# Mutating an antibody Fv against a bacterial helix-turn-helix protein

The starting design was an antibody Fv that sat across the strands and an adjoining loop of a bacterial helix-turn-helix domain-containing protein. All structures and binding outcomes here came from computation, not experiment.

Target sequence: MNMKISQDMKRKFALVNALSKTEKPSLQDLHKATNIPESTIKRQLAALRDEFGMNILFVRESTGERGATGYYMLTDWGILDRSSFLNRYGKL

Starting design: VH: QVQLVQSGAEVKKPGSSVKVSCKASGYTSKYSEISWVRQAPGQGLEYLGYINLKDGDANYNEKFKGRVTITADKSTSTAYMELSSLRSEDTAVYYCAREVWDPSNKDSSFVWGQGTMVTVSS VL: DVVMTQSPLSLPVTLGQPASISCRSSQSFLNSIGKIYFNWFQQRPGQSPRRLIYKVSKRDSGVPDRFSGSGSGTDFTLKISRVEAEDVGVYYCMQSLFELDTFGQGTKLEIK

Predicted complex (target, then binder):
């Protein structure tokens, strides 16, 4: 079954792919994998949590200080089935 | 010695907004993050979000995203937390907090403001 | 979100006796970058919270040595070897490794 998905959904699914395939992806690693601007990535990760119930955590390298240091973990796929998703959208 | 001094208590009507200030005194260049935490009467601590004073980047607990805005004035070392569309369940003490350098630990310590009581009632 | 679950929620203790508070995380810290940002806070009646323990087992400045922290993975413990009257209050665990920080529900310590 081949269906067009919106540009917004393409961005979301590209991020899910990058999260599932990249070991300890930083924000910059997600940008490199998807070509999505970093600020847009943060909004889309928030939307994945809110709209799909996904559990996406950011692991800090230090506390009280901020920068792009740390990595994202996808620990719960929410309403998405991992194998079905990767079979259909894994090349996005 | 670093202190966090918050604005005074507020009484608000449902549907309005409140803005609480938190002024940092004393200096620590390494630690630039100010966190906001609230505590409803008789309840536990609940994390709202934080702001980095260096660049103004703020991050929010998604439970409150859309109603909470955290900002900063770098020139006065003051962070602000604004909560909109107030409800009676938003009645709480609102705290700011931060890490600071502690020479005796050769690490950080954790400083809290005195708290700001916000009461939402009709 | 990383959920922190404390046990017990109410802890009556005889003065001078030991006390122990458990905190369980929904997310394992074994997959961390080598530092475990796990903290314990004390809130005495009518006061702002104060940090007691950070990085699992390190005491903050001015915290008596009767307070100790331990744990790994998902399970963490705060111990008070001999409870004193000034220890009355509510104790919270908090993780700050996984953004955003999350607190346990609190454990109310009372002298019985």

HC and LC mark the antibody's heavy and light chains, each numbered sequentially rather than by an antibody scheme. Residues without a chain label belong to the target.

The light chain covered the strands. In CDR-L3, LC Leu97 and LC Glu99 made backbone-to-backbone hydrogen bonds with Arg60 and Phe58, while LC Phe98 lay against Leu57 and Val59. The heavy chain held the loop from Thr63 to Arg66 and supplied salt bridges: HC Lys30 with Glu65, HC Glu33 with Arg60, and HC Asp57 with Lys42. This design was the first lead.

## Mutant 1: HC Lys30 to Asn, HC Asn52 to Glu, LC Phe98 to Val

HC Lys30 had paired with Glu65, HC Asn52 had touched Arg66, and LC Phe98 had covered Leu57 and Val59. The mutant ranked far lower than the current lead and could not be placed reliably. A lost charge pair and a smaller hydrophobic side chain may both have contributed.

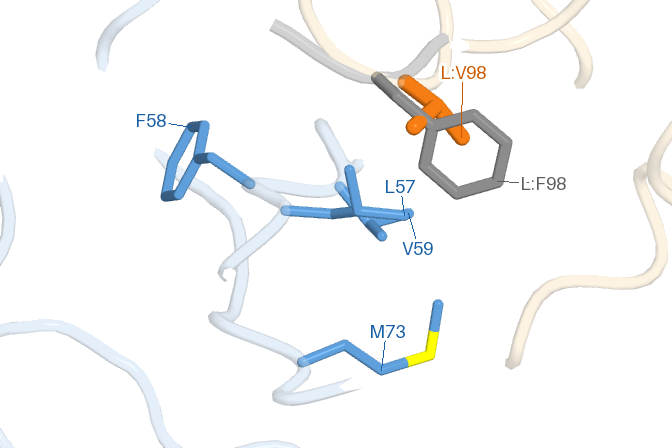
LC Phe98 to Val, with the old side chain gray, the new one orange, and target Leu57, Phe58, Val59 and Met73 blue. The close-ups each come from a single predicted structure, whose polar contacts are dashed; some don't hold up in repeat predictions, and the text doesn't count them.

## Mutant 2: HC Lys30 to Ala, HC Glu33 to Ser, HC Glu99 to Phe

HC Lys30 and HC Glu33 had formed salt bridges with Glu65 and Arg60, and HC Glu99 had hydrogen-bonded to Thr63. The predicted effect was negative. No dependable pose emerged, plausibly because the replacements could not supply the charges that matched this polar loop.

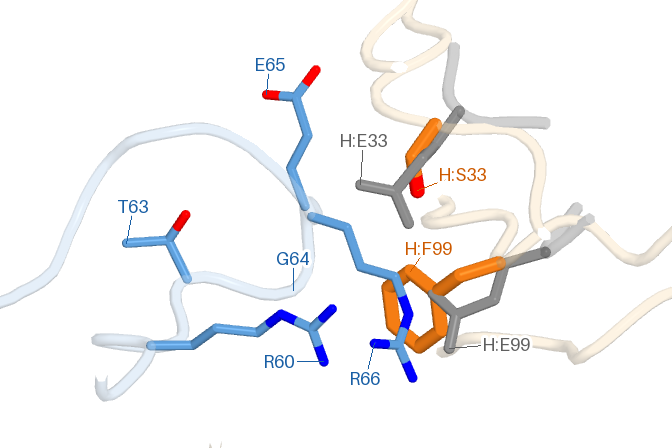
HC Glu33 to Ser and HC Glu99 to Phe, with target Arg60 and Thr63 through Arg66.

## Mutant 3: HC Tyr31 to Val, LC Ser96 to Asp

HC Tyr31 had rested on Gly64, while LC Ser96 had only grazed Arg60 and Thr63. This pair ranked far lower, and its placement was uncertain. Losing the ring or partly burying a carboxylate could have been costly.

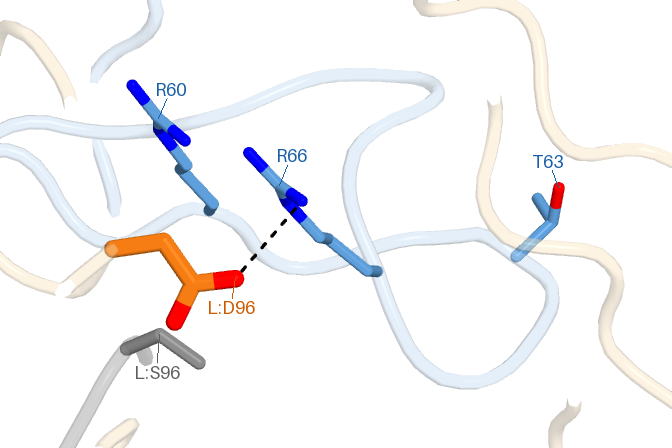
LC Ser96 to Asp, with target Arg60, Thr63 and Arg66.

## Mutant 4: HC Glu99 to His, LC Tyr37 to Lys, LC Glu99 to Met

The old residues had made hydrogen bonds: HC Glu99 to Thr63, LC Tyr37 to the Glu61 backbone, and LC Glu99 to the Phe58 backbone. The predicted effect was about neutral, so the current lead stayed.

HC His99 touched Thr63 without the hydrogen bond, and LC Lys37 bonded to the Ser62 backbone. LC Met99 kept the main-chain bond to Phe58 and also reached Arg60. These new contacts may have offset the losses, which included HC Asn52 against Arg66.

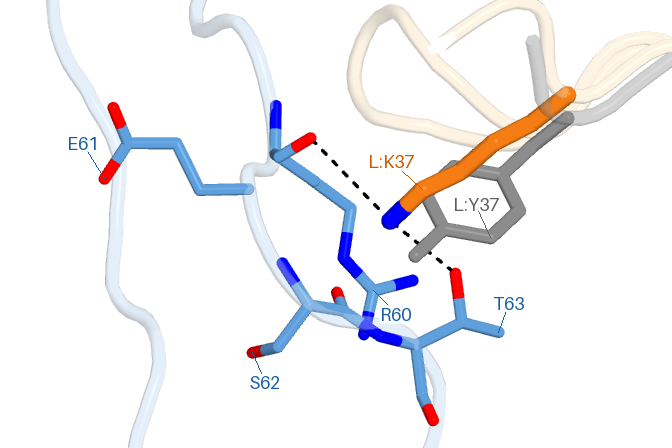
LC Tyr37 to Lys, with target Arg60 through Thr63.

## Mutant 5: HC Lys30 to Phe, HC Tyr50 to Asp, LC Leu97 to Trp

HC Lys30 had paired with Glu65, HC Tyr50 had lacked a steady target contact, and LC Leu97 had touched Val59 while bonding to Arg60. The predicted effect was strongly negative, with no trustworthy pose. Tryptophan may have crowded the backbone pairing, although either HC mutation could also have been responsible.

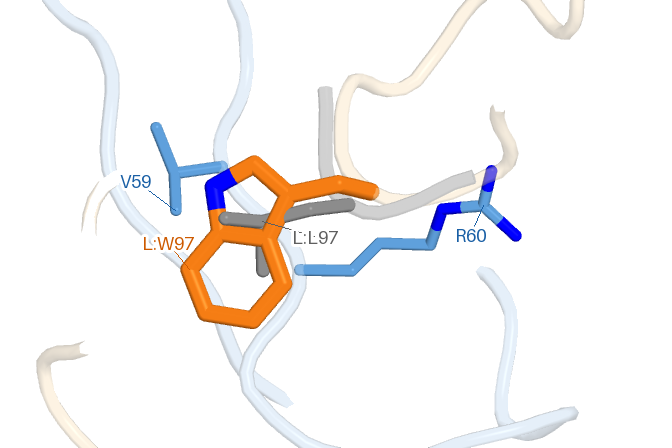
LC Leu97 to Trp, with target Val59 and Arg60.

## Mutant 6: HC Ser32 to Arg, HC Glu33 to Arg, LC Phe98 to Pro

HC Ser32 had bonded to the Gly64 backbone, HC Glu33 had paired with Arg60, and LC Phe98 had covered Leu57 and Val59. The combination ranked far lower and had no clear binding mode. The arginines probably repelled Arg60, and proline may have distorted CDR-L3.

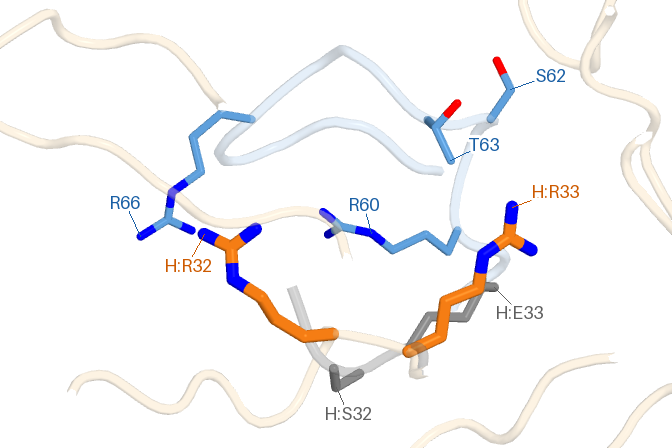
HC Glu33 to Arg and HC Ser32 to Arg, with target Arg60, Ser62, Thr63 and Arg66 and the old binder overlaid on the new pose.

## Mutant 7: LC Tyr37 to Ser, LC Glu99 to Thr

LC Tyr37 had lain along Glu61, Ser62 and Thr63, and LC Glu99 against Phe58. The mutant ranked lower. Its geometry was too uncertain to show why, though serine may have been too short to reach the loop.

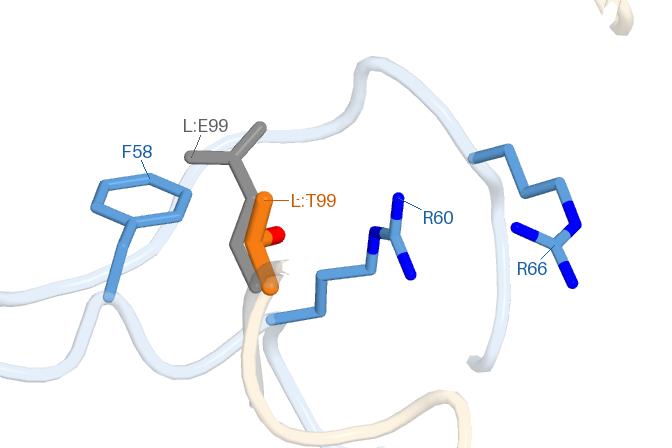
LC Glu99 to Thr, with target Phe58, Arg60 and Arg66.

## Mutant 8: LC Ser32 to Asn, LC Tyr37 to Phe, LC Ser96 to Gln

LC Ser32 had brushed Tyr71, LC Tyr37 had bonded to the Glu61 backbone, and LC Ser96 had grazed Arg60 and Thr63. The predicted effect was positive, and this mutant became the current lead.

LC Phe37 lost the hydrogen bond but still lay along Glu61 through Thr63, suggesting that the hydroxyl was dispensable. LC Gln96 now rested against Thr63, LC Asn32 remained marginal, and LC Ile33 left Glu61. The longer glutamine may have filled a gap, but its contribution was not isolated.

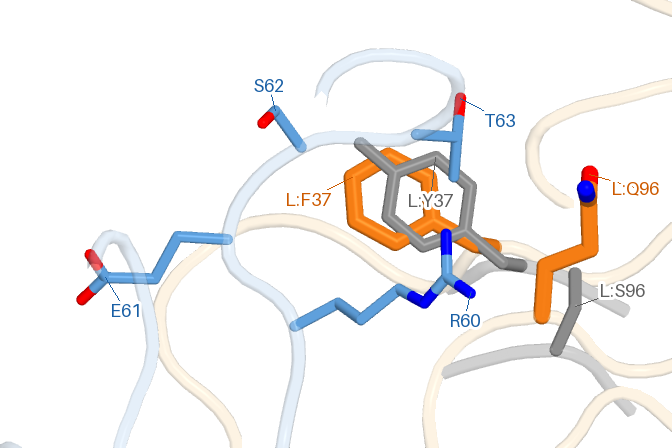
LC Tyr37 to Phe and LC Ser96 to Gln, with target Arg60 through Thr63.

## Mutant 9: HC Tyr31 to Asp, HC Asn52 to Asp

HC Tyr31 had covered Gly64 and Glu65, and HC Asn52 had touched Arg66. Against the new lead, this mutant ranked lower.

HC Asp31 scarcely reached Glu65, and HC Asp52 had no lasting contact. The Glu65 salt bridge and the bond from HC Ser32 to Gly64 disappeared, although HC Trp101 met Glu65 and LC Asn32 bonded to Lys24. Negative charge near Glu65 may have displaced the loop.

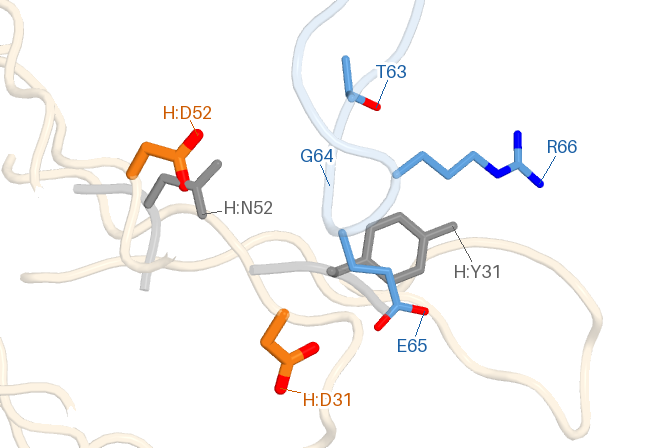
HC Tyr31 to Asp and HC Asn52 to Asp, with target Thr63 through Arg66.

## Mutant 10: HC Pro103 to Lys, LC Leu97 to Thr

HC Pro103, in CDR-H3, had made no consistent target contact. LC Leu97 had touched Val59 and bonded to the Arg60 backbone. The mutant ranked far higher and became the current lead.

LC Thr97 kept the backbone bond but gave up Val59, HC Lys103 found no steady partner, and LC Asn32 gained a backbone hydrogen bond with Lys24. Threonine's preference for extended backbones might have helped, as might a more flexible CDR-H3. The contacts did not explain so large a gain.

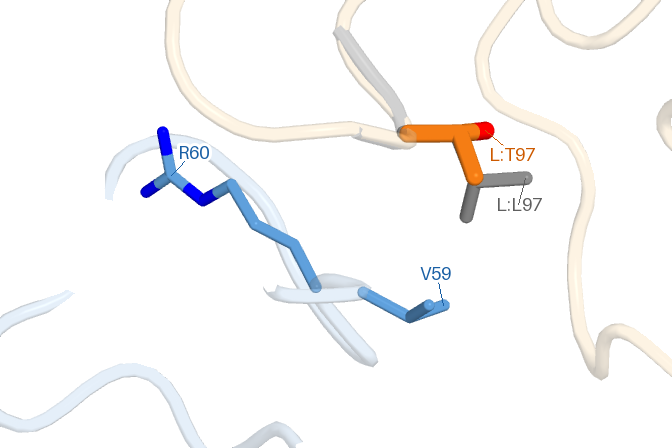
LC Leu97 to Thr, with target Val59 and Arg60.

## Mutant 11: HC Glu33 to Lys, LC Phe98 to Trp

HC Glu33 had paired with Arg60 and bonded to the Gly64 backbone, while LC Phe98 had covered Leu57 and Val59. A strongly negative effect was predicted.

LC Trp98 kept the hydrophobic contacts, but HC Lys33 put a positive charge beside Arg60. A salt bridge in the current lead between HC Asp55 and Arg66 was also lost. Charge repulsion seemed the likeliest cause.

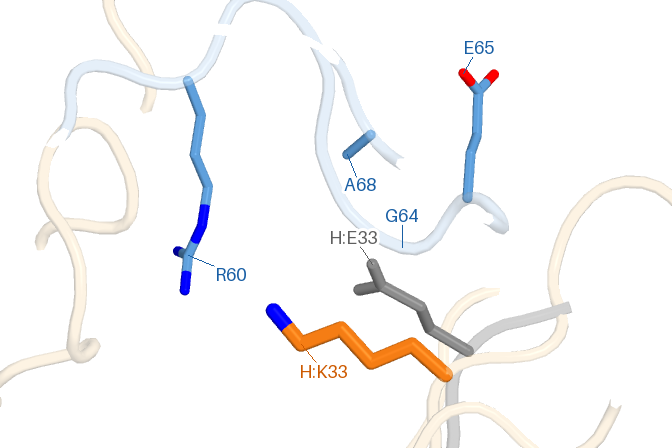
HC Glu33 to Lys, with target Arg60, Gly64, Glu65 and Ala68.

## Mutant 12: HC Glu33 to Asn, HC Glu99 to Gln, LC Phe37 to Asn

HC Glu33 had held Arg60, HC Glu99 had bonded to Thr63, and LC Phe37 had lined Glu61 through Thr63. This set ranked far lower.

The replacements made only glancing contacts, and the salt bridges to Arg60, Glu65 and Arg66 were gone. New backbone hydrogen bonds between CDR-L3 and Arg60 apparently could not make up for the looser hold on the loop.

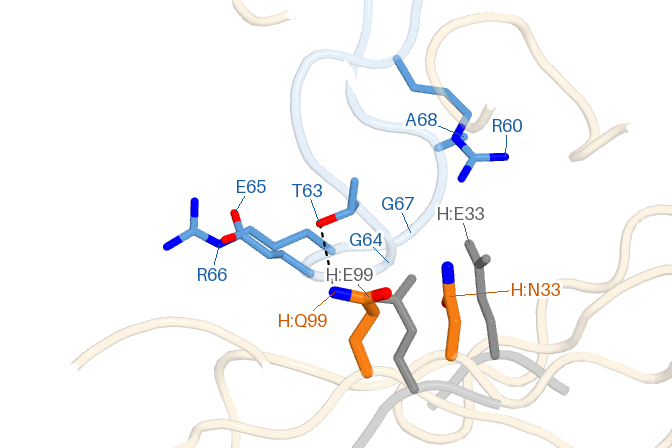
HC Glu33 to Asn and HC Glu99 to Gln, with target Arg60 and Thr63 through Ala68.

## Mutant 13: HC Asn52 to Trp, LC Gln96 to Ser

HC Asn52 had leaned on Arg66, and LC Gln96 on Thr63. Here the predicted effect was negative.

HC Trp52 met Gly67 and Ala68 instead, and LC Ser96 hardly reached the target. HC Lys30 lost Glu65, and HC Tyr31 lost Gly64. The bulky ring may have shifted the loop while serine left it less supported.

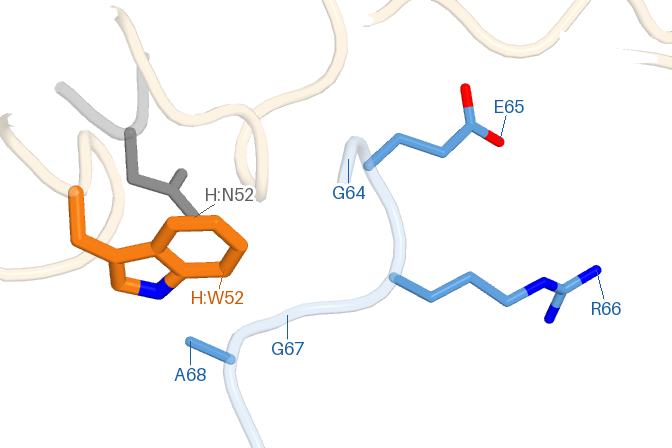
HC Asn52 to Trp, with target Gly64 through Ala68.

## Mutant 14: HC Ser32 to Gly, LC Thr97 to Ile

Both old residues had made main-chain bonds, HC Ser32 with Gly64 and LC Thr97 with Arg60. The mutant ranked far lower.

LC Ile97 kept its bond, but HC Gly32 switched to Glu65, while HC Lys30 lost Glu65 and HC Tyr31 lost Gly64. Flexible glycine may have let CDR-H1 slip along the loop, though a cost from isoleucine could not be excluded.

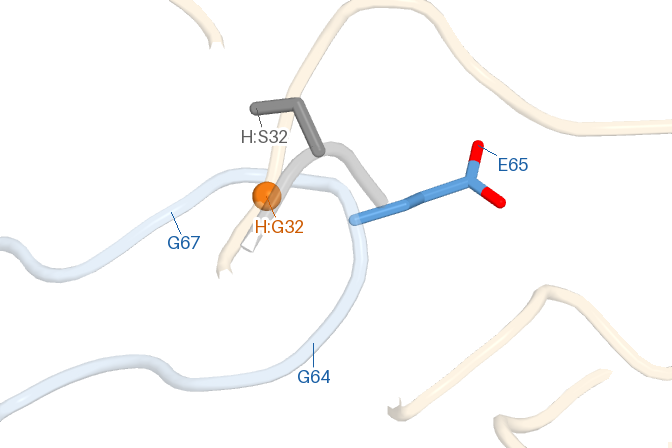
HC Ser32 to Gly, with target Gly64, Glu65 and Gly67 and the old binder overlaid on the new pose.

## Mutant 15: HC Glu33 to Gln, LC Gln27 to Ala, LC Thr97 to Asp

HC Glu33 had engaged the side chain of Arg60 and LC Thr97 its backbone, while LC Gln27 had touched Leu57. The predicted effect was large and negative, and the pose was unresolved. Glutamine has roughly glutamate's shape without its charge, so the missing salt bridge was one plausible cause.

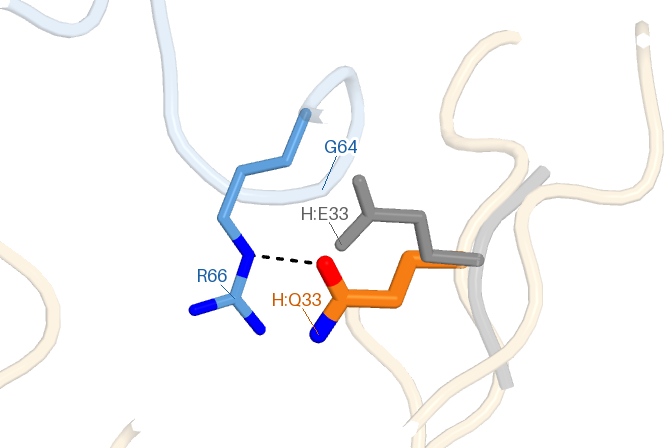
HC Glu33 to Gln, with target Gly64 and Arg66 and the old binder overlaid on the new pose.

## Mutant 16: HC Tyr31 to Thr, HC Glu33 to Gly, HC Asp55 to Arg

HC Tyr31 had covered Gly64 and Glu65, while HC Glu33 and HC Asp55 had paired with Arg60 and Arg66. The design ranked far lower, without a reliable placement. Removing the acidic partners of both arginines and adding a positive charge probably spoiled the electrostatic match.

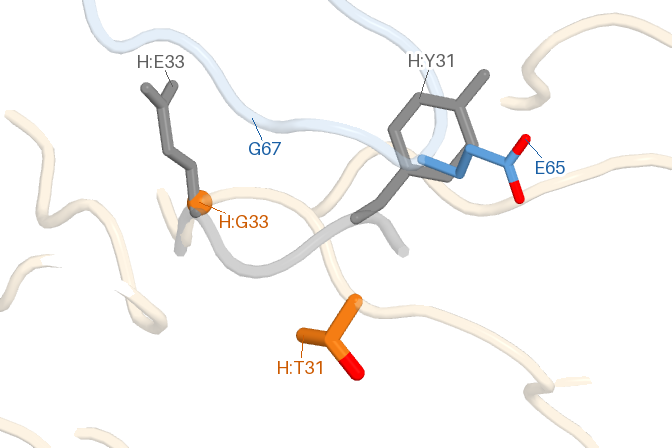
HC Glu33 to Gly and HC Tyr31 to Thr, with target Glu65 and Gly67 and the old binder overlaid on the new pose.

## Mutant 17: HC Glu99 to Asp, LC Gln96 to Ser, LC Thr97 to Leu

HC Glu99 and LC Gln96 had both contacted Thr63, and LC Thr97 had bonded to Arg60. Together, the mutations had a strongly negative predicted effect.

LC Leu97 regained Val59, but HC Asp99 and LC Ser96 only skimmed the target. HC Lys30 lost Glu65, and HC Tyr31 lost Gly64. The shorter side chains likely left Thr63 unsupported, suggesting that reach mattered even when charge was conserved.

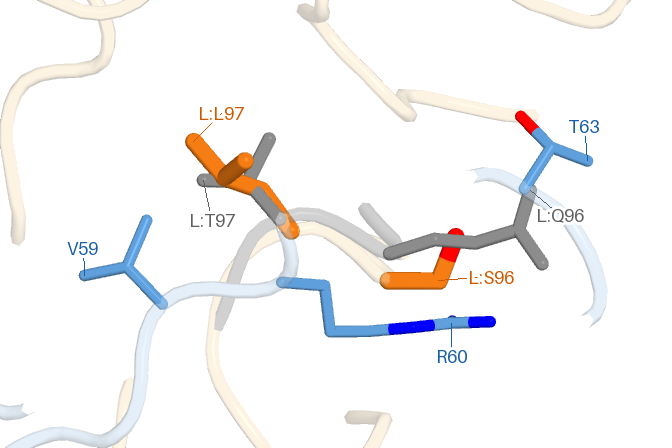
LC Thr97 to Leu and LC Gln96 to Ser, with target Val59, Arg60 and Thr63.

## Mutant 18: HC Glu33 to Thr, LC Phe37 to Arg, LC Phe98 to Asn

HC Glu33 had paired with Arg60, LC Phe37 had lined the loop, and LC Phe98 had covered Leu57 and Val59. The mutant ranked far lower and yielded no convincing complex. Losing the salt bridge along with both rings probably removed too much of the interface.

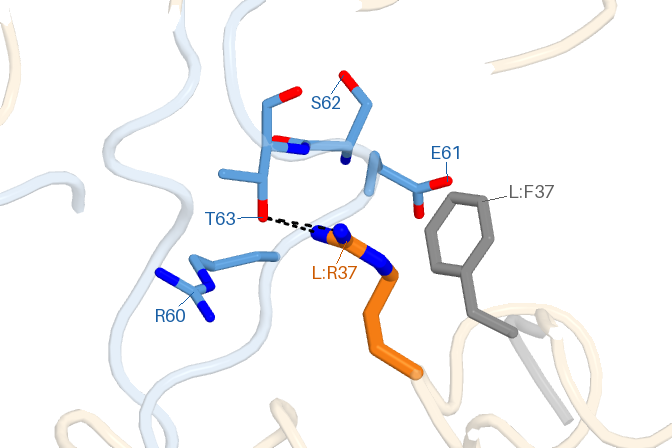
LC Phe37 to Arg, with target Arg60 through Thr63.

## The final design

Mutant 10 was the best overall. It carried HC Pro103 to Lys, LC Ser32 to Asn, LC Tyr37 to Phe, LC Ser96 to Gln and LC Leu97 to Thr. It ranked far higher than the start, and its interface was predicted with moderate confidence.

Final design: VH: QVQLVQSGAEVKKPGSSVKVSCKASGYTSKYSEISWVRQAPGQGLEYLGYINLKDGDANYNEKFKGRVTITADKSTSTAYMELSSLRSEDTAVYYCAREVWDKSNKDSSFVWGQGTMVTVSS VL: DVVMTQSPLSLPVTLGQPASISCRSSQSFLNNIGKIFFNWFQQRPGQSPRRLIYKVSKRDSGVPDRFSGSGSGTDFTLKISRVEAEDVGVYYCMQQTFELDTFGQGTKLEIK

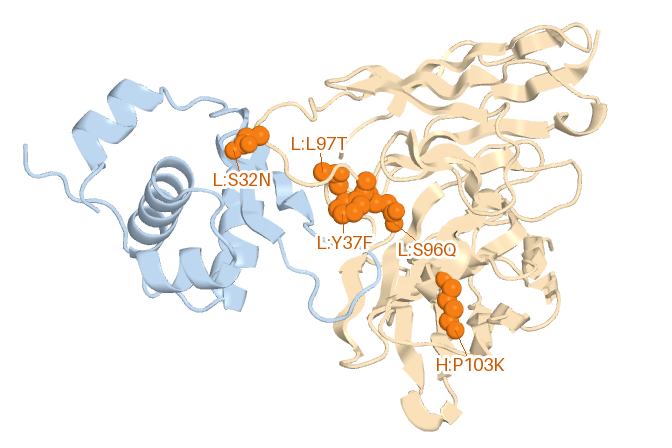
The whole final complex, with the target pale blue, the binder pale orange, and side chains that differ from the start as orange spheres.

## What this target wants from a binder

Along the strands, the predictions favored backbone pairing of LC Thr97 and LC Glu99 with Arg60 and Phe58, with the ring of LC Phe98 over Leu57 and Val59. Designs with small, polar threonine at LC position 97 ranked above those with larger hydrophobic residues, and contact with Val59 from that position appeared unnecessary.

Around the loop, they favored complementary charges: HC Glu33 for Arg60, HC Lys30 for Glu65, and HC Asp55 for Arg66. They also favored polar side chains long enough to reach Thr63 (HC Glu99 and LC Gln96), rings lying along the loop (HC Tyr31 and LC Phe37), and HC Ser32 bonded to the Gly64 backbone.

The clearest thing to avoid was replacing HC Glu33, since every mutant that did so ranked lower. Like charges beside Arg60, Glu65 or Arg66, short side chains at LC position 37, and loss of the ring at LC position 98 also accompanied lower ranks. Because mutations always came in groups, each of these preferences remained an inference about predicted binding.